Designing a minibinder against a bacterial thioredoxin

An exposed tryptophan surrounded by charged loops poses a mixed chemical problem. A binder has to cover a broad, largely nonpolar ring while offering partners to the nearby charges and backbone groups that it takes away from water. This was the problem at a site on a thiol reductase thioredoxin from Pseudomonadota. None of the binders described here was made or assayed, and all structures and effects on binding were computed.

The target sequence was: MSYTNQYTPETLSRDELDQTAGPMVIEFGTNWCGFCQGAQADIRAAMDKHPDVRHVKVEDGKGRRLGRTFGVKLWPTLIFLRNGEEMARLVRPESSNNIEGALRKIQ

The starting minibinder, 76 residues long, was: QLELFRNFRREMKSDDSNRLFAEAARQFERLGMERDLARFRAVAEAYMHNDDERLVEELERMARRLLAALERRERQ

A model of the two together, with the target as the first chain:
Amino acid sequence: MSYTNQYTPETLSRDELDQTAGPMVIEFGTNWCGFCQGAQADIRAAMDKHPDVRHVKVEDGKGRRLGRTFGVKLWPTLIFLRNGEEMARLVRPESSNNIEGALRKIQ
Amino acid sequence: QLELFRNFRREMKSDDSNRLFAEAARQFERLGMERDLARFRAVAEAYMHNDDERLVEELERMARRLLAALERRERQ
Repeated sequence: MSYTNQYTPETLSRDELDQTAGPMVIEFGTNWCGFCQGAQADIRAAMDKHPDVRHVKVEDGKGRRLGRTFGVKLWPTLIFLRNGEEMARLVRPESSNNIEGALRKIQ
Repeated sequence: QLELFRNFRREMKSDDSNRLFAEAARQFERLGMERDLARFRAVAEAYMHNDDERLVEELERMARRLLAALERRERQ
């Protein structure tokens, strides 16, 4: 999947994510969040180097269930999954190197 | 667009709150209201994780300030 700047409403349940094979990053945030906007360059840089990793940007907020199942409390939060198992997470990542380190845990 | 901000309290409590907040942030930015934008984002994020009436009141005050600024620009 190609990188995108837009967070969209969830299309997968937690159970569906738990059963998804392969490496995946779920990024929770919103399009208006300043920390989210500030992190996009680093996230893009890291994810562009790992095109085999599925990257899903999920809009979080009031009434959104998926973020609650992962206990998301700050944006952006990246959850690093390998065959449905959470191997790492980053809250408000500070650099592309941080993100690359987490990506190595799911490839 | 002005109607969204005239009905801000109702709109922010709907399932469209993310869309409302994105539009408000865009307007603060377009009008160069940088301090207001920074504060709006912080309070809005807190509101999305809390049901605190004080946060609702603060957001509504900021929306009224935005609305007044938009109305002034429309007269020019």

The binder met the site with its second and third helices. Its Phe21, Ala22, Ala44, Glu45 and Met48 gathered around target Trp32, while its Asn18 and Arg41 made hydrogen bonds to that residue. On one flank, binder Glu45, Met48 and His49 touched target Trp75. On another, binder Tyr47, Met48, Asn50 and Asp51 engaged target Lys62. Each candidate was made by changing binder residues in the incumbent, the best design so far.

With Arg41→Tyr, predicted affinity fell. The arginine had hydrogen-bonded to target Gln37 and the backbone of target Trp32, and had rested against target Gly34. A rigid phenol cannot reproduce the reach and hydrogen bonding of arginine, which may have mattered, but the candidate had no reliable bound structure in which to check this.

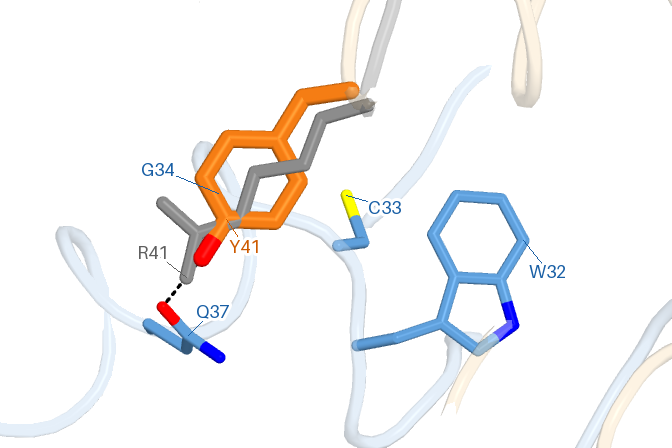
Arg41→Tyr is shown near target Trp32, Gly34 and Gln37, with the old side chain gray, the new one orange and target residues blue. Only one of the repeated predictions is pictured each time, with dashes for its possible hydrogen bonds; a bond that most other predictions lack is treated as absent in the text.

Ala44→Ile/Asn50→Met was far inferior by the score. Binder Ala44 had lain against target Trp32, and binder Asn50 had used its backbone to hydrogen-bond to target Lys62. The model could not place the new candidate with confidence. A branched isoleucine might have crowded the tryptophan, although its effect could not be separated from the methionine's.

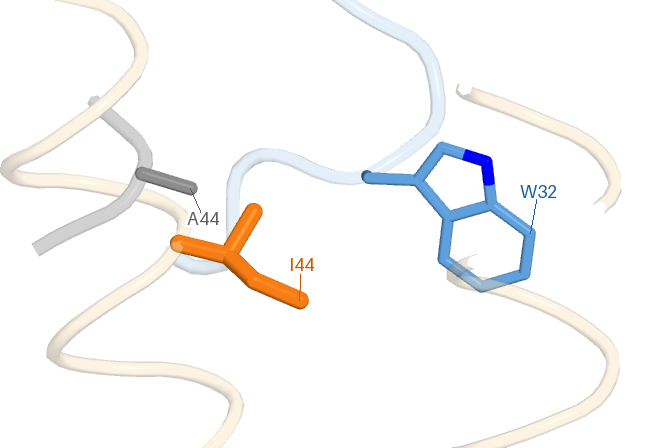
Ala44→Ile is shown beside target Trp32.

Glu45→Gly made binding much less likely, by the model. The glutamate had touched target Trp32 and Trp75, hydrogen-bonded to the latter's backbone and formed a salt bridge with target Arg92. Glycine has no side chain for these jobs and also tends to loosen helices. Either loss could explain why no dependable complex emerged.

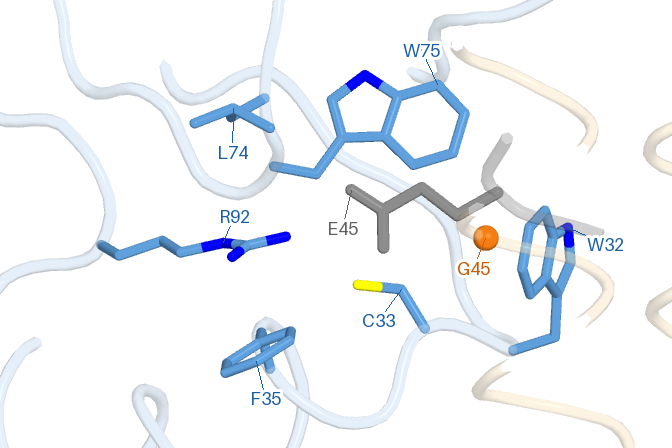
Glu45→Gly is shown with target Trp32, Trp75 and Arg92.

Asn18→His/Ala22→Gly was predicted to bind better and replaced the starting design as the incumbent. The asparagine had hydrogen-bonded to target Trp32 and the backbone of target Asp60. Histidine kept its contact with target Glu59 but bonded to the backbone of target Lys62 instead. Binder Gly22 only grazed target Trp32, and binder Glu45 lost its contact with that residue. The imidazole may have suited the loop, or the glycine may have allowed a better seating, but neither change was tested alone.

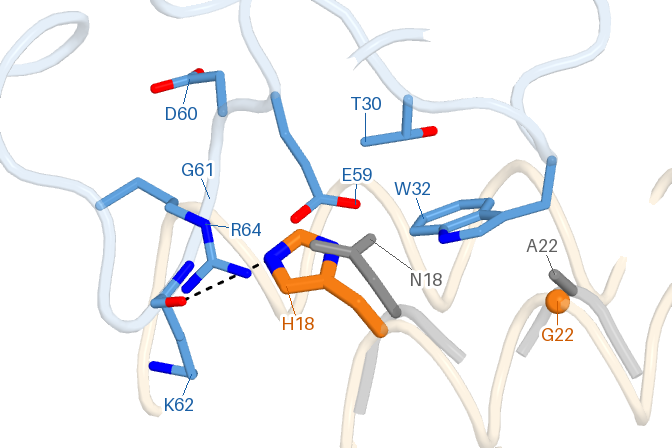
Asn18→His/Ala22→Gly is shown with target Trp32, Glu59, Asp60 and Lys62.

Predicted affinity fell steeply with His18→Glu/Tyr47→Trp, and the binding arrangement became uncertain. Binder His18 had sat against target Glu59, so a glutamate there plausibly brought like charges together. Binder Tyr47 had lain along target Lys62, where a larger indole might also have fitted poorly.

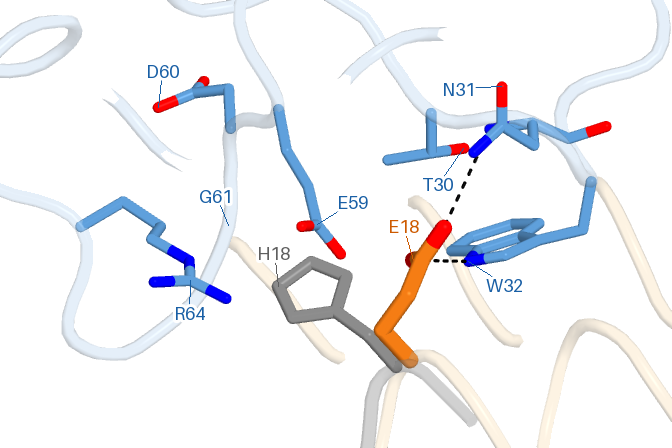
His18→Glu is shown near target Trp32, Glu59 and Asp60.

The candidate Ala44→Ser/Met48→Phe was predicted to bind much worse and had no convincing placement. Both original residues had touched target Trp32, and the flexible methionine had also reached target Gly61, Lys62 and Trp75. A stiff phenyl ring may have been unable to follow that uneven surface, while serine would have put a hydroxyl into a nonpolar contact.

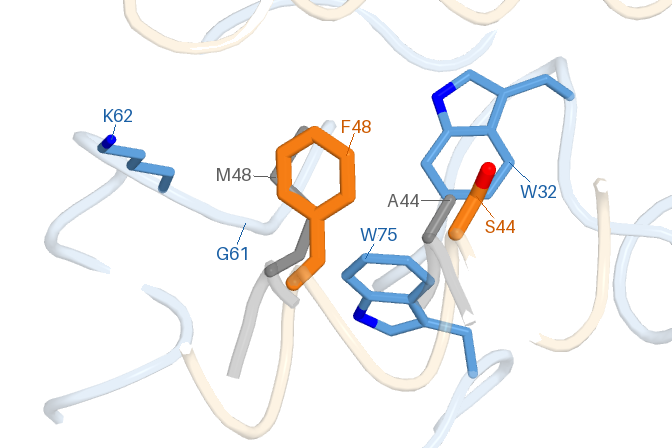
Ala44→Ser/Met48→Phe is shown with target Trp32, Gly61, Lys62 and Trp75.

Phe21→Ile/Tyr47→Gln was inferior to the incumbent by the score. Isoleucine still touched target Trp32, as phenylalanine had. Glutamine, however, made no lasting contact, whereas tyrosine had supported target Lys62 and hydrogen-bonded to it through the binder backbone. An aromatic face suits the hydrocarbon stem of lysine, so its loss offered one explanation, though poorer coverage of the tryptophan remained possible.

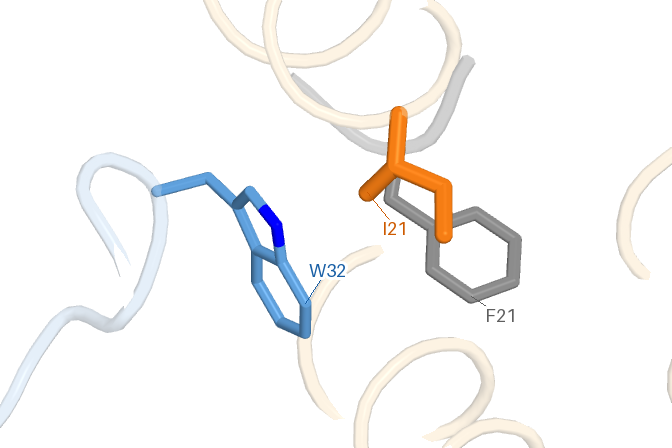
Phe21→Ile is shown beside target Trp32.

His18→Asp/Tyr47→Asn was far less likely to bind, by the model. Both replaced residues had contacted target Lys62, and no trustworthy structure showed what their shorter replacements did. Aspartate may have been repelled by target Glu59 and Asp60, and asparagine offered little surface on which the lysine could rest.

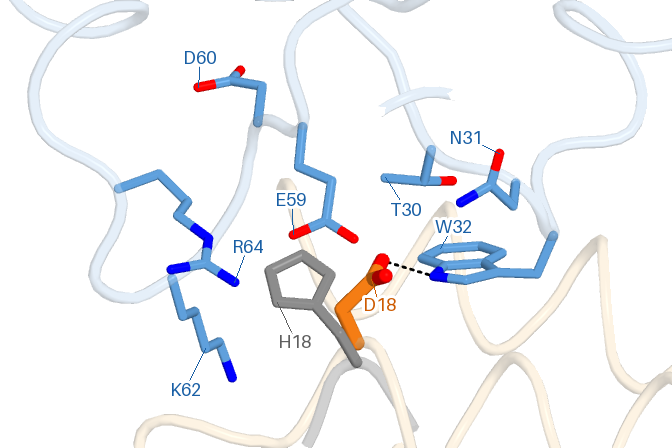
His18→Asp is shown near target Glu59, Asp60 and Lys62.

With His18→Arg/Arg41→Val, predicted affinity dropped sharply, and the new contacts could not be assigned. Valine could not have made the side-chain hydrogen bonds that binder Arg41 had offered to target Trp32 and Gln37. Arginine at binder position 18 was opposite in charge to neighboring target Glu59, but any attraction was evidently insufficient to carry this pair of changes.

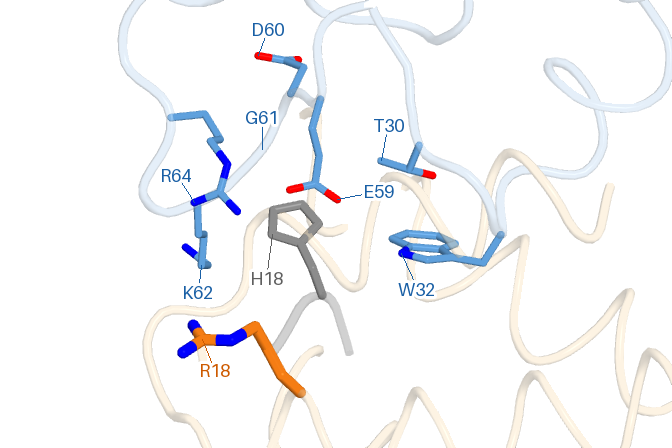
His18→Arg, laid onto the earlier design's pose, is shown near target Glu59, Lys62 and Arg64.

Arg41→Tyr/Ala42→Glu was superior by the score and became the incumbent. Tyrosine gave up the arginine's hydrogen bonds and settled against target Cys33 and Gly34. Glutamate reached target Phe35, where alanine had made no steady contact. Binder Glu45 also touched that phenylalanine, and binder His18 gained contact with target Thr30 and a hydrogen bond to target Trp32.

The same tyrosine had lowered predicted affinity in the starting design. Here it had Glu42 beside it and His18 and Gly22 already in the binder, so its value probably depended on context, though the gain could not be assigned to one residue.

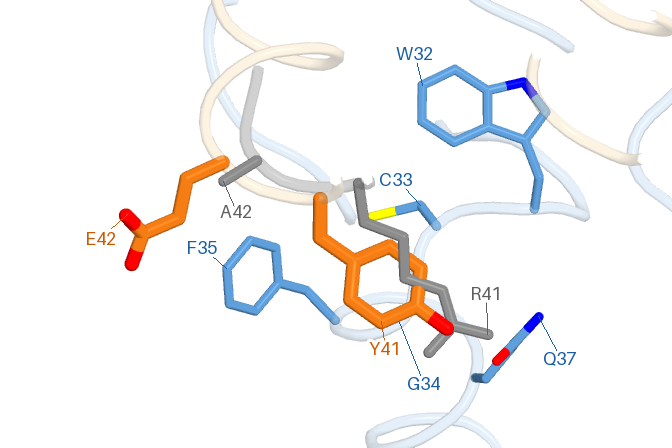
Arg41→Tyr/Ala42→Glu is shown with target Cys33, Gly34, Phe35 and Gln37.

Predicted affinity rose with Ser17→Pro, and the change was carried forward. Serine had had no consistent target partner, whereas the proline ring leaned on target Lys62. Binder Asp16 gained a salt bridge with target Arg64, and binder Phe40 came against target Trp32. Proline is often tolerated at the start of a helix, where this one sat, and it may have steadied the adjoining loop as well as adding nonpolar surface.

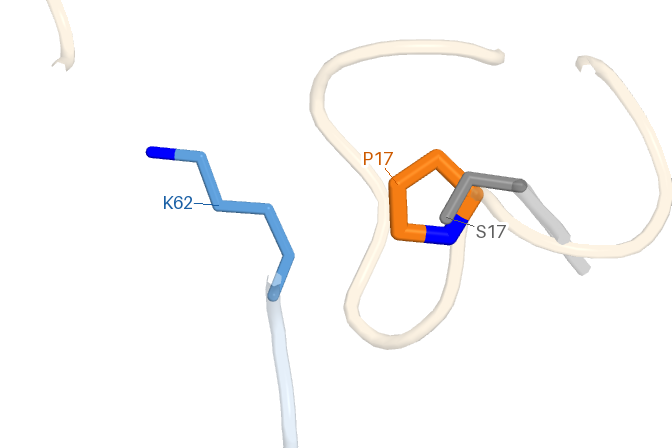
Ser17→Pro is shown beside target Lys62.

Glu45→Arg/Asn50→Thr was predicted to bind far worse. Arginine still touched target Leu74 and Trp75, and it hydrogen-bonded to the target backbone at Lys73 instead of Trp75. However, the salt bridge with target Arg92 gave way to a close approach of positive charges, a likely source of the penalty. The binder also lost contacts from His18, Phe40 and Glu42 to target Thr30, Trp32 and Phe35, respectively. A hydrogen bond from the threonine backbone to target Lys62, and a new contact between binder Tyr41 and target Trp32, did not compensate.

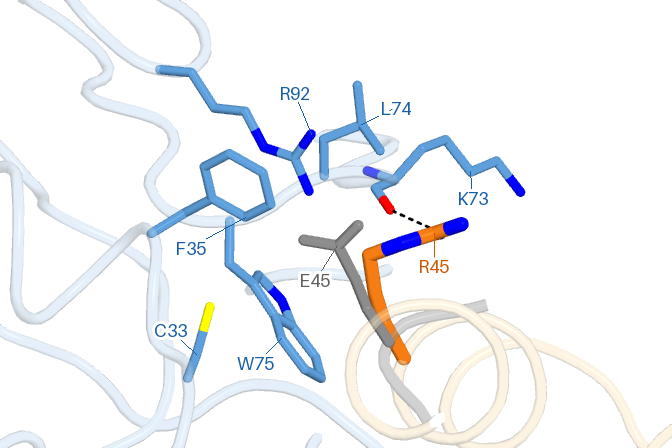
Glu45→Arg is shown with target Lys73, Leu74, Trp75 and Arg92.

By the model, His18→Leu/His49→Trp was much less likely to bind, and its position on the target was unresolved. In this incumbent, binder His18 had hydrogen-bonded to target Trp32 and the backbone of target Asp60. Binder His49 had bonded to target Asp60 and the target backbone at Val72 and Lys73. Leucine has no polar side-chain atoms, and tryptophan is bulkier and lacks histidine's acceptor nitrogen, so either polar network could have suffered.

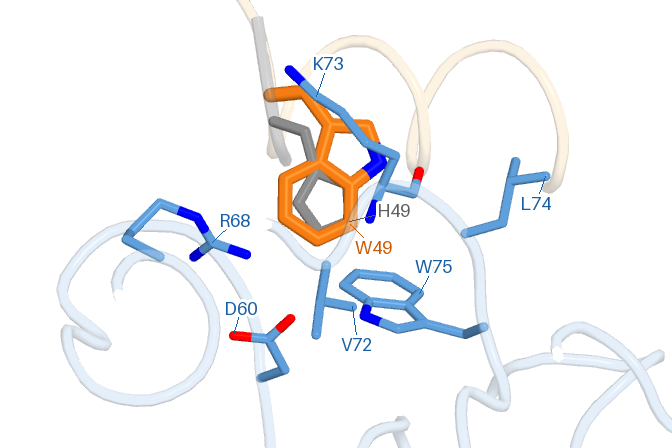
His49→Trp is shown with target Asp60, Val72, Lys73 and Trp75.

His18→Asn/Tyr47→Phe proved far inferior by the score. Phenylalanine preserved the tyrosine's contacts with target Lys62. Asparagine kept those with target Trp32 and Glu59 but lacked the histidine's links to target Thr30 and Asp60. Elsewhere, binder Met48 left target Trp32 as binder Tyr41 reached it, and binder Asp16 approached the like charge of target Glu59. These shifts suggested that modest substitutions had disturbed the seating of the wider interface.

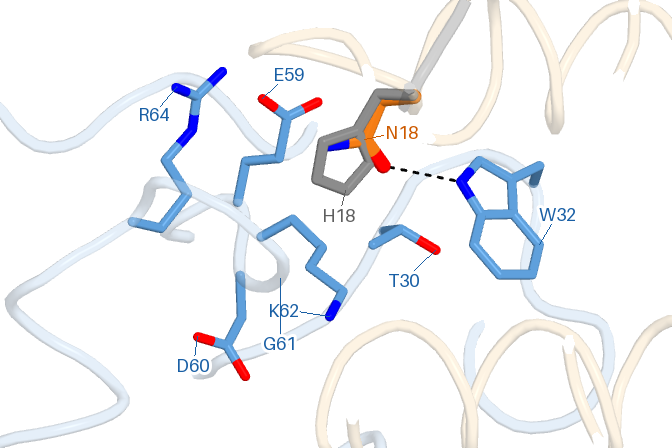
His18→Asn is shown with target Thr30, Trp32, Glu59 and Asp60.

Ala44→Leu brought a large fall in predicted affinity and left no well-defined complex. The alanine methyl had sat directly against target Trp32. Because leucine is also nonpolar and favors helices, and nothing else was changed, lack of room was the simplest inference. This agreed with the earlier candidates carrying isoleucine or serine here, both larger than alanine.

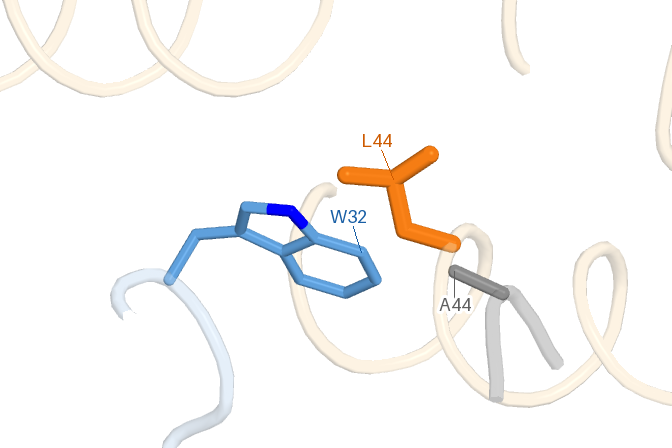
Ala44→Leu is shown beside target Trp32.

The candidate His49→Asp/Asp51→Glu was predicted to bind much worse, with no clear bound geometry. Aspartate put a negative charge where histidine had bonded to target Asp60, and removed a ring that had touched target Lys73 and Trp75. Glutamate kept the charge of binder Asp51, but its extra length might have upset the salt bridge with target Lys62.

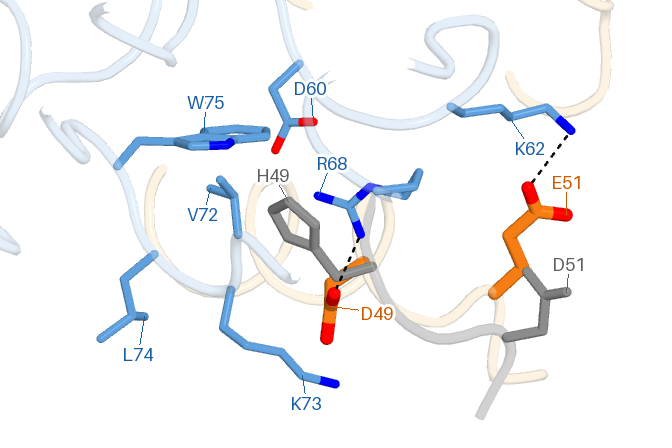
His49→Asp/Asp51→Glu is shown with target Asp60, Lys62, Lys73 and Trp75.

Pro17→Trp/Glu45→Ala was greatly inferior by the score and could not be positioned reliably. Tryptophan replaced the compact ring beside target Lys62 with a much larger one. Alanine removed the carboxylate that had engaged target Arg92 and the backbone of target Trp75. That loss fitted the earlier results with glycine and arginine, although the tryptophan could have contributed.

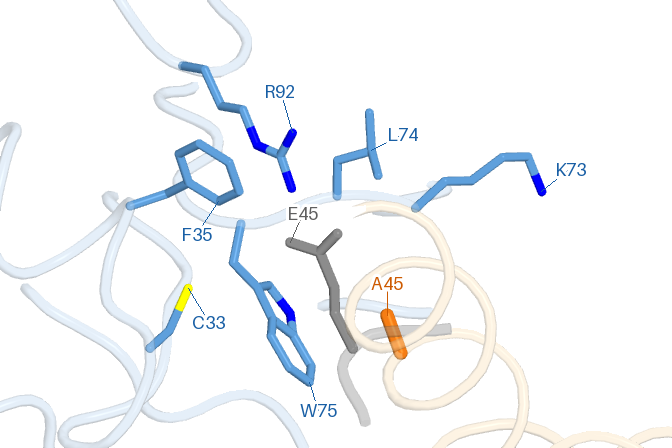
Glu45→Ala is shown with target Leu74, Trp75 and Arg92.

The best design overall carried Ser17→Pro/Asn18→His/Ala22→Gly/Arg41→Tyr/Ala42→Glu. It was predicted to bind far better than the starting design, and its interface was modelled with confidence.

Its sequence was: QLELFRNFRREMKSDDPHRLFGEAARQFERLGMERDLARFYEVAEAYMHNDDERLVEELERMARRLLAALERRERQ

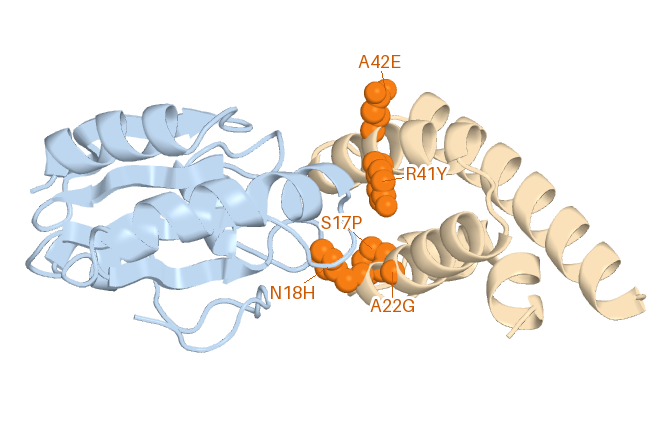
The whole final complex is shown with the target pale blue, the binder pale orange and the side chains that differ from the start as orange spheres.

The predictions favored a close nonpolar enclosure for target Trp32, built from binder Phe21, Phe40, Ala44 and Met48, with a very small side chain at position 44. Beside it, binder Tyr41 and Glu42 covered the target from Cys33 to Phe35, a benefit seen only when they came together. Target Lys62 was met by nonpolar surface from binder Pro17, Tyr47 and Met48 and by the negative charge of binder Asp51. Of all the retained changes, only the proline had its benefit isolated.

Around this core, the predictions favored well-placed polar partners: binder Glu45 for target Arg92 and the Trp75 backbone, binder Asp16 for target Arg64, and histidines at binder positions 18 and 49 for hydrogen bonds to the target's loops. The clearest things to avoid in the binder were extra bulk at position 44 and loss of the glutamate at 45. Paired changes argued more tentatively against acids at 18 or 49, small polar residues in place of the ring at 47, and a rigid aromatic in place of the flexible methionine at 48.